The target was the FlgN protein from an unclassified Proteiniborus, or possibly one domain of it. The site was a largely helical surface with an adjoining loop, and the binder was a nanobody.

Target sequence: MVENIIIEMIELTEKKLESLDVILNLKSKQKEVIDQENMDDLSTIIDSIQEQINIIDKIDSLYILKLNELKSSTGMESIAQLNNEMYPKSRVLQDKLSKTNSKLQLIKALDDENNHLINEKFQETKDMLKNLRQGKKMAKGYFTEYNGTMFIDERN

Starting nanobody: EVQLVESGGGLVQPGGSLRLSCAASGVTFFSYGMGWFRQAPGKGREFVATHRVFLGRGRTNYADSVKGRFTISRDNAGNSVYLQMNSLRAEDTAVYYCLFEEGGDNYYFALQVYWGQGTQVTVSS

In silico complex, binder last:
């Protein structure tokens, strides 16, 4: 029945909200780890976020199938068109989707901030490497460190 | 209203390849995702592959049964999606449906979905 389809979509949305809460917390921790330049912890956080995103992708694929069933059963073009008096749970679903969107906006803001911080740290590293290369272009065998395989026969 | 135009289905022998294409027109909101689902005779519609945007980054996902054999891609504008199907098997025989997930203003999830009419893929010797 239509109400059961809506209930299943609510359950999927609640699971999605749980994963988004984990991502939000990880994005907050990520900012601290970027400032500390702790590459091991940063890698672990990135992996944990990716795992939650994979969970969300599976939820979204199941959600799309339920949305298709709902559209077929009701003739709606969007969830906003559902009659809340005829389908009381549709208001619960609409509220949960609104909460999903609000949480994604918070995550987006943190993601933008973290990407900015990472780019600053990356640019600082590139500038340092350029300065080291220029300082080493007059040095005898030191240039081999940049090439990785070039070694210095003149040591012999 | 979003309209989907599919092409590329057909009859192919086991081990063969096909490339499905789907173009969306009439798009008024950004695409949260595009992808492919399929339905074999006597079975429910099942997930094949999607390309979704999450936090401004595109991501692809595949059903376990097609990983390594199928590749989804989207054009730069994101209004067309493609499915390269290699090493086709009899169990890949199905009607393949293009999916367009339309997001609303300031929304990061599908508010509405559109399906193509489907294109038949038949893998038979």
């Amino acid at each position: 029945m239509v109400e059961n389809i809506i209930i299943e979509m609510i359950e999927l949305t609640e699971k999605k909200l749980e994963s988004l809460d984990v991502i939000l917390n990880l994005k907050s921790k990520q900012k601290e780890v970027i400032d500390q330049e702790n590459m091991d912890d940063l890698s672990t956080i990135i992996d944990s976020i990716q795992e939650q995103i994979n969970i969300i992708d599976k939820i979204d694929s199941l959600y799309i199938l339920k949305l298709n069933e709902l559209k077929s059963s009701t003739g709606m073009e969007s969830i906003a068109q559902l009659n809340n008096e005829m389908y009381p749970k549709s208001r619960v679903l609409q509220d949960k989707l609104s909460k999903t969107n609000s949480k994604l906006q918070l995550i987006k803001a943190l993601d933008d901030e973290n990407n900015h911080l990472i780019n600053e740290k990356f640019q600082e590293t590139k500038d340092m490497l350029k300065n080291l290369r220029q300082g080493k272009k007059m040095a005898k065998g030191y240039f081999t460190e940049y090439n990785g395989t070039m070694f210095i026969d003149e040591r012999n | 209203e979003v309209q989907l135009v599919e092409s590329g289905g057909g009859l192919v022998q086991p081990g063969g390849s096909l490339r499905l294409s789907c173009a969306a027109s009439g798009v008024t909101f950004f695409s949260y995702g595009m992808g492919w689902f399929r339905q074999a005779p006597g079975k429910g519609r099942e997930f094949v592959a999607t390309h979704r945007v999450f936090l401004g980054r595109g991501r692809t996902n595949y059903a376990d049964s097609v990983k390594g054999r199928f590749t989804i891609s989207r054009d730069n504008a994101g209004n067309s999606v493609y499915l390269q199907m290699n090493s086709l098997r009899a169990e890949d025989t199905a009607v393949y449906y293009c999916l367009f997930e339309e997001g609303g203003d300031n929304y990061y999830f599908a508010l509405q979905v559109y399906w193509g009419q489907g294109t038949q893929v038949t893998v038979s010797s």

Residues were numbered sequentially along each chain, without an antibody numbering scheme. The nanobody's CDR2 loop lay against target D57–S61 and L104–D111, while CDR3 and the framework surrounded target I64. CDR3 also reached the target loop M76–A80. Each design made one replacement in the incumbent, the best design so far. All structures and outcomes were computed, and none was confirmed by experiment.

## Design 1: L111S

L111S in CDR3 scored level with the starting design and was not kept. Leucine and serine both merely grazed target S78 and I79, with serine also brushing E77. The pose shifted, trading contacts with target L20 and N101 for one between binder F37 and target I64.

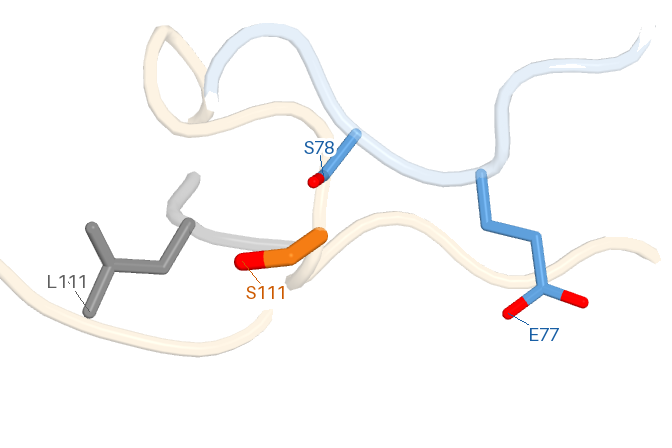
L111S near target E77 and S78, with the old binder laid onto the new pose, the old side chain gray, the new one orange and target residues blue. These views use one predicted model apiece and draw its polar contacts as dashes; the discussion ignores those that don't recur across predictions.

## Design 2: R52L

R52L in CDR2 was predicted to weaken binding greatly. Arginine had rested against target D60 and hydrogen-bonded to S61 and the D57 backbone. A leucine side chain cannot make those bonds, which probably explained the loss, although the variant gave no reliable pose to inspect.

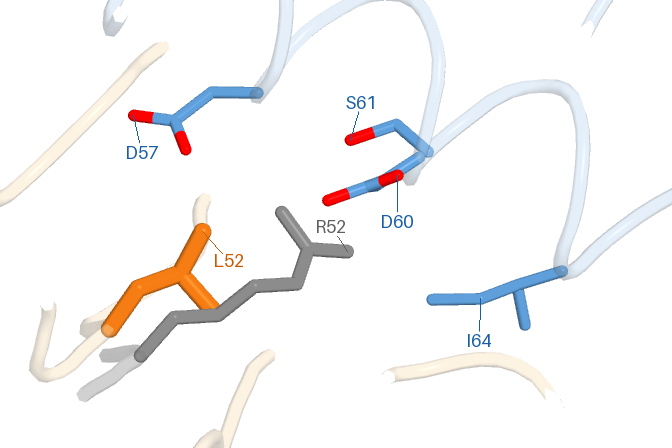
R52L with target D57, D60, S61 and I64.

## Design 3: A110I

A110I in CDR3 was computed to be favorable and was carried forward. Alanine had scarcely reached target Y63 and I64, whereas isoleucine packed against D60 and I64, suggesting that it filled spare room beside the helix. Binder Y32 also gained a hydrogen bond to target K16, while some packing on target L20 and N101 was lost.

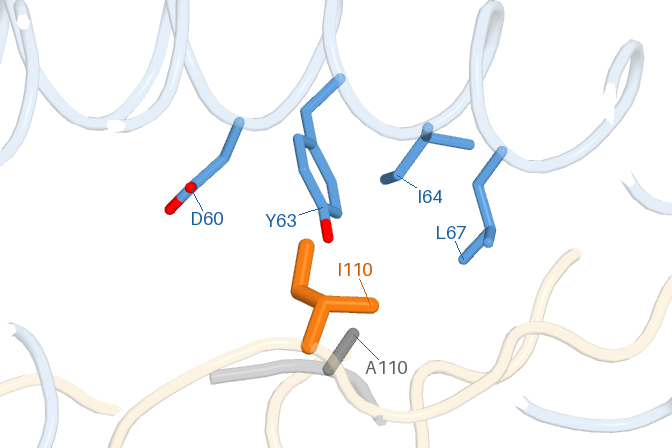
A110I with target D60, Y63, I64 and L67.

## Design 4: Q112N

Q112N in CDR3 came out ahead in the prediction and joined A110I in the incumbent. Glutamine had lain against target E77 and hydrogen-bonded to its backbone. Asparagine kept the backbone bond and added one to target K71. One methylene shorter, it appeared better placed to link the target's helix and loop.

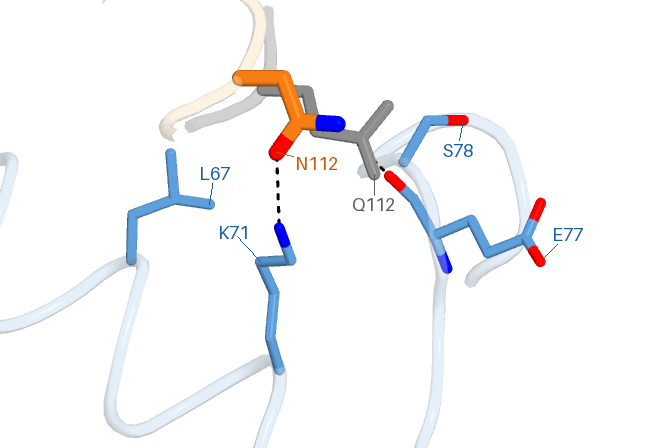
Q112N with target L67, K71, E77 and S78.

## Design 5: L55S

With L55S in CDR2, the nanobody was predicted to bind far more weakly. Leucine had covered target I107, K108 and D111, but serine offered only a hydrogen bond to the aspartate, apparently a poor exchange for buried nonpolar surface. Binder R57 also lost its salt bridge to target D111, and binder Y32 its bond to target K16.

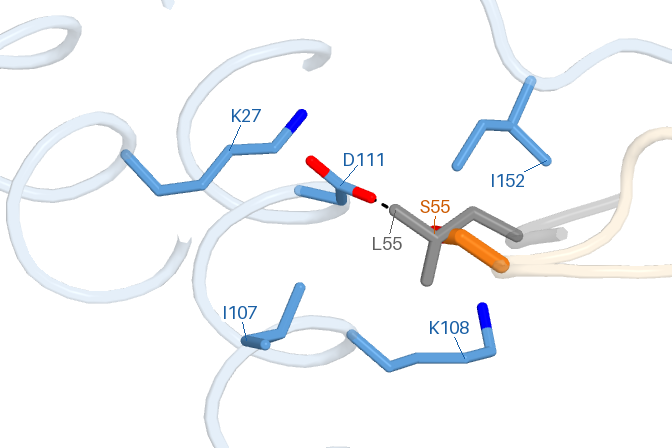
L55S with target K27, I107, K108 and D111.

## Design 6: L55F

L55F scored below the incumbent. Phenylalanine covered the same three target residues as leucine, but neighboring binder F54 came away from target L104. The ring may have been too bulky for both side chains to settle, and a new backbone hydrogen bond from binder Y108 to target K16 did not compensate.

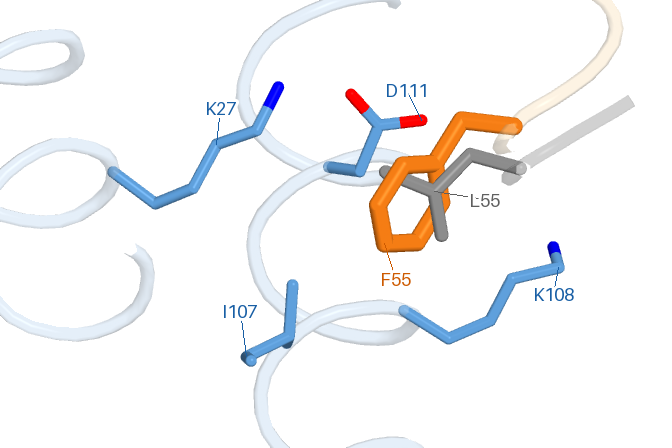
L55F with target K27, I107, K108 and D111.

## Design 7: L99W

L99W, at the base of CDR3, was computed to be neutral and was not retained. Both side chains packed against target I64. Binder R45 and W115 gained contact with target L65, while binder Y32 lost its bonds to target K16 and D60, so the changes may have canceled out.

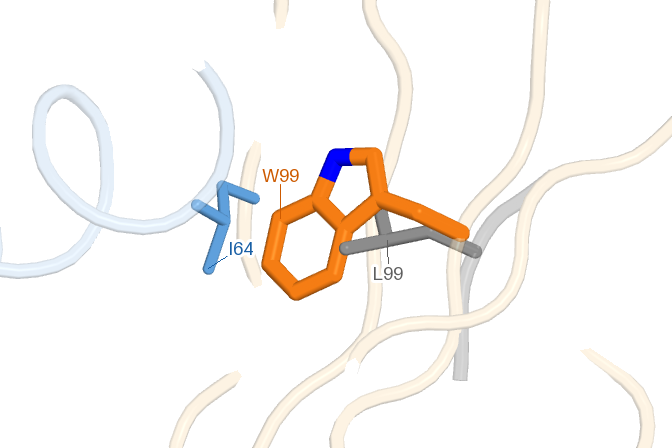
L99W beside target I64.

## Design 8: L111D

L111D in CDR3 was predicted to strengthen binding, and this design became the incumbent. Leucine had only skimmed target L67. Aspartate sat against target S78 and hydrogen-bonded to it and to the I79 backbone, plausibly because a carboxylate readily accepts bonds from a loop's hydroxyl and amide groups. Binder N112 and V113 gained packing on target K71, E77 and N68, although binder F109 left target N101.

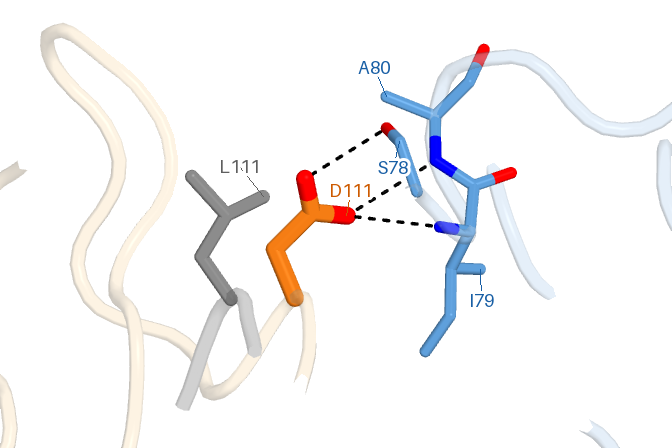
L111D with target S78, I79 and A80.

## Design 9: G58P

G58P in CDR2 left predicted binding essentially unchanged, and the incumbent stood. Neither glycine nor proline made a lasting contact with the target, though binder F37 gained one with target I64. The loop seemed to tolerate a more rigid backbone here.

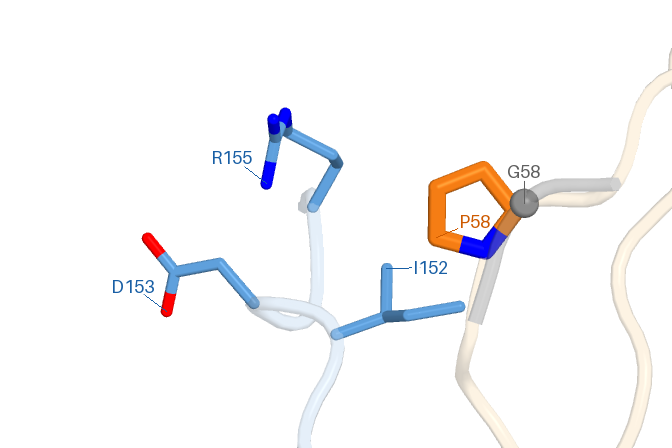
G58P with target I152, D153 and R155.

## Design 10: L55S

L55S, now tried in the incumbent carrying L111D, came out far behind in the prediction. Leucine's packing on target I107, K108 and D111 disappeared, and serine held no stable contact. The pose shifted, with binder F54 leaving target I53 and binder R57 meeting target F151. The repeated loss pointed to leucine as an anchor for CDR2.

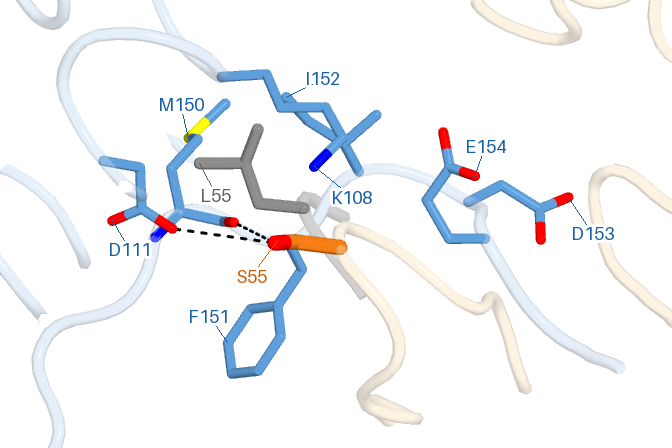
L55S with target K108, D111 and M150–E154.

## Design 11: Y108G

Y108G in CDR3 was computed to be unfavorable. Tyrosine had spanned target N101, L104 and Q105, whereas glycine made only a backbone hydrogen bond to target K16. In the shifted pose, binder F109 took over part of the vacated surface, but binder D111 lost its hold on target S78. The ring may therefore have helped position CDR3 as well as cover the helix.

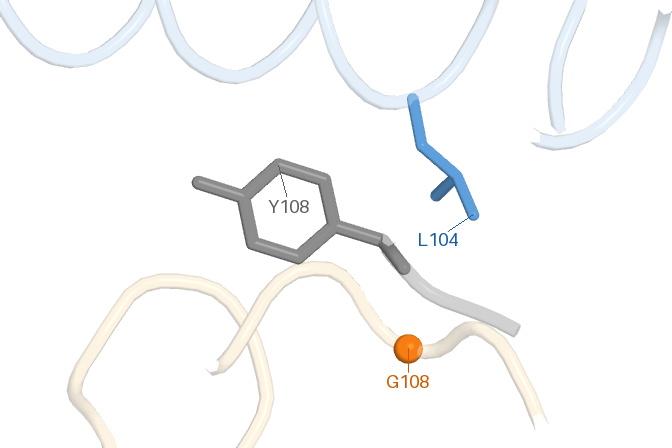
Y108G beside target L104, with the old binder laid onto the new pose.

## Design 12: G58K

G58K in CDR2 was predicted to weaken binding. Neither residue engaged the target consistently, so direct contacts did not explain the result. Binder R52 lost its hydrogen bond to target S61, a possible indirect effect not seen with proline at this position.

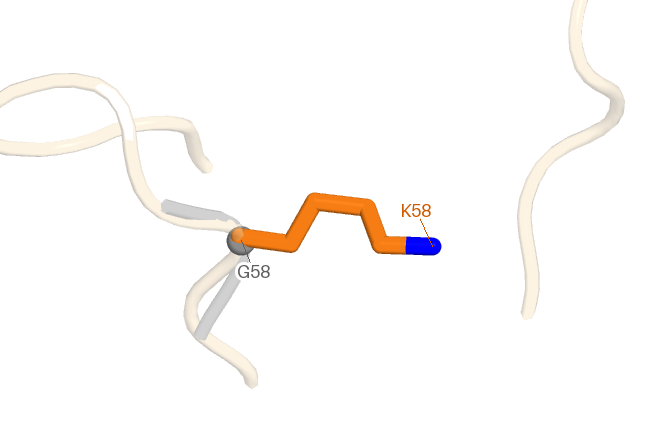
G58K, with no target residue close enough to be drawn.

## Design 13: G56E

G56E in CDR2 scored about the same as the incumbent and was not adopted. Glycine had made no persistent contact, while glutamate lay against target K108 and formed a salt bridge with it. The cost of drawing both charges away from water may have offset their attraction.

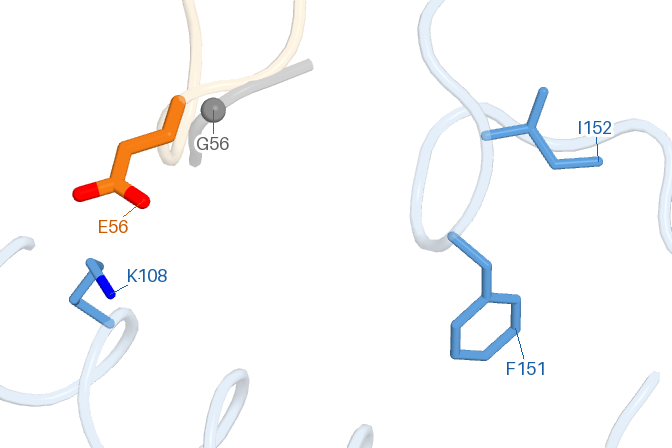
G56E with target K108, F151 and I152.

## Design 14: I110L

I110L in CDR3 came out behind in the prediction. Both isomers packed against target D60, Y63 and I64, but leucine lacked the backbone hydrogen bond to Y63 present in the incumbent. Isoleucine branches closer to the backbone and may have held the loop in a shape that allowed this bond.

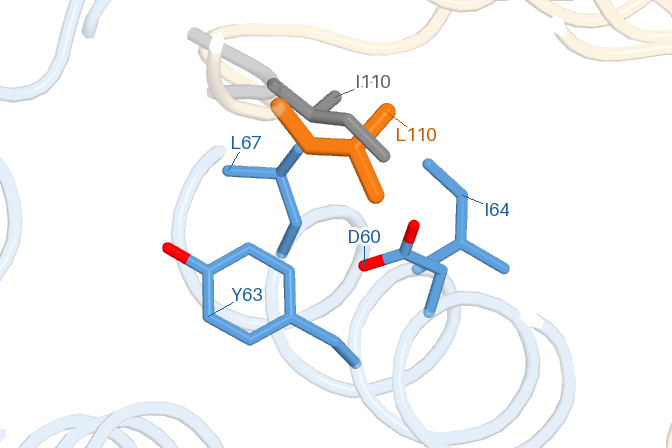
I110L with target D60, Y63, I64 and L67.

## Design 15: F54L

F54L in CDR2 made no clear difference to predicted binding, and phenylalanine stayed. Leucine preserved the contact with target L104 but lost that with I53, while binder N112 gained a hydrogen bond to target E77. An aromatic ring did not seem essential here.

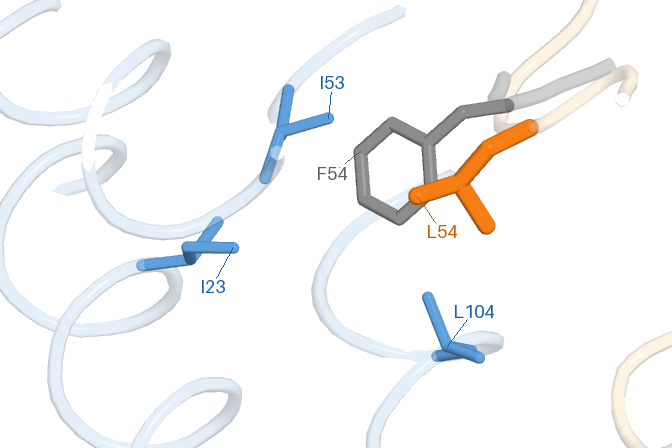
F54L with target I23, I53 and L104.

## Design 16: F30Y

F30Y in CDR1 came out even in the prediction and was set aside. Neither ring stayed in contact with the target, so the added hydroxyl had no evident partner there. New contacts from binder F37 and N112 to target I64 and E77, respectively, brought no net benefit.

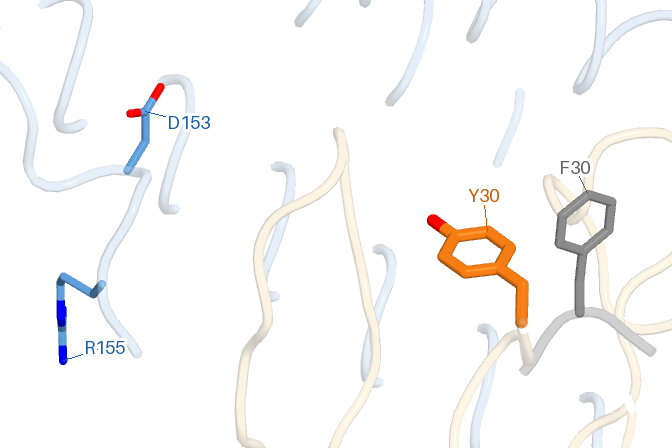
F30Y with target D153 and R155.

## Design 17: F30G

F30G was computed to be neutral, leaving the incumbent in place. Glycine, like phenylalanine, had no stable target contact, although binder F109 regained its packing on target N101. Tolerance of losing the whole side chain suggested that this position contributed little to the interface.

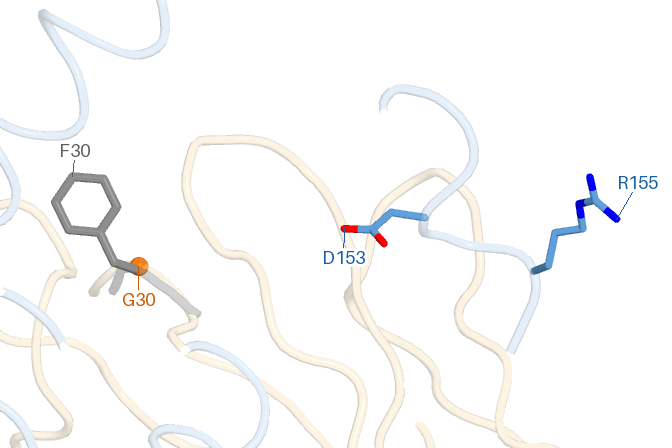
F30G with target D153 and R155.

## Design 18: D111M

D111M in the binder's CDR3 scored below the incumbent. Methionine gave up aspartate's hydrogen bonds to target S78 and I79 and only brushed those residues and L67. Binder N112 and V113 also lost the packing gained with L111D, supporting the inference that the carboxylate secured this whole stretch.

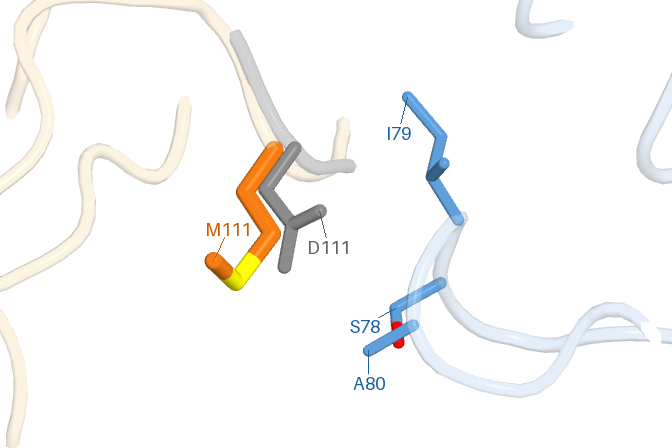
Binder D111M with target S78, I79 and A80.

## The final design

Design 8, carrying A110I, L111D and Q112N, was the best overall. It was predicted to bind far more tightly than the starting nanobody, and its interface was modeled with confidence.

Final nanobody: EVQLVESGGGLVQPGGSLRLSCAASGVTFFSYGMGWFRQAPGKGREFVATHRVFLGRGRTNYADSVKGRFTISRDNAGNSVYLQMNSLRAEDTAVYYCLFEEGGDNYYFIDNVYWGQGTQVTVSS

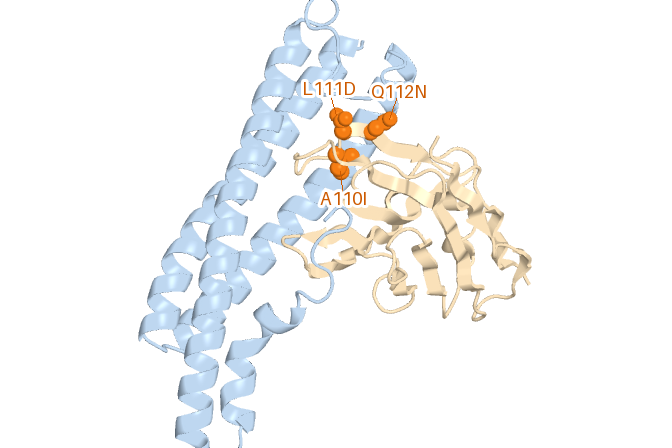
The whole final complex, with the target pale blue, the binder pale orange and the side chains that differ from the start as orange spheres.

## What the predictions favored

The gains came from three consecutive CDR3 positions. At binder position 110, the predictions favored a β-branched hydrophobic side chain against target D60, Y63 and I64, with isoleucine ahead of alanine and leucine. At 111, they favored a short carboxylate bonded to target S78 and I79; leucine and methionine fell behind it, and serine only matched leucine. At 112, they favored a short amide linking target K71 and E77.

They also favored keeping three original binder residues: R52 to donate hydrogen bonds to target D57 and S61, a medium-sized aliphatic L55 against target I107, K108 and D111, and the broad ring of Y108 over target N101, L104 and Q105. Binder Y32, R59, V113 and W115 made further contacts but were never varied.

The replacements most to be avoided were leucine at binder position 52 and serine at 55, followed by phenylalanine at 55, glycine at 108 and lysine at 58. Binder positions 30, 54, 56 and 99 tolerated the replacements tried, but neither added bulk nor a new salt bridge there improved predicted binding.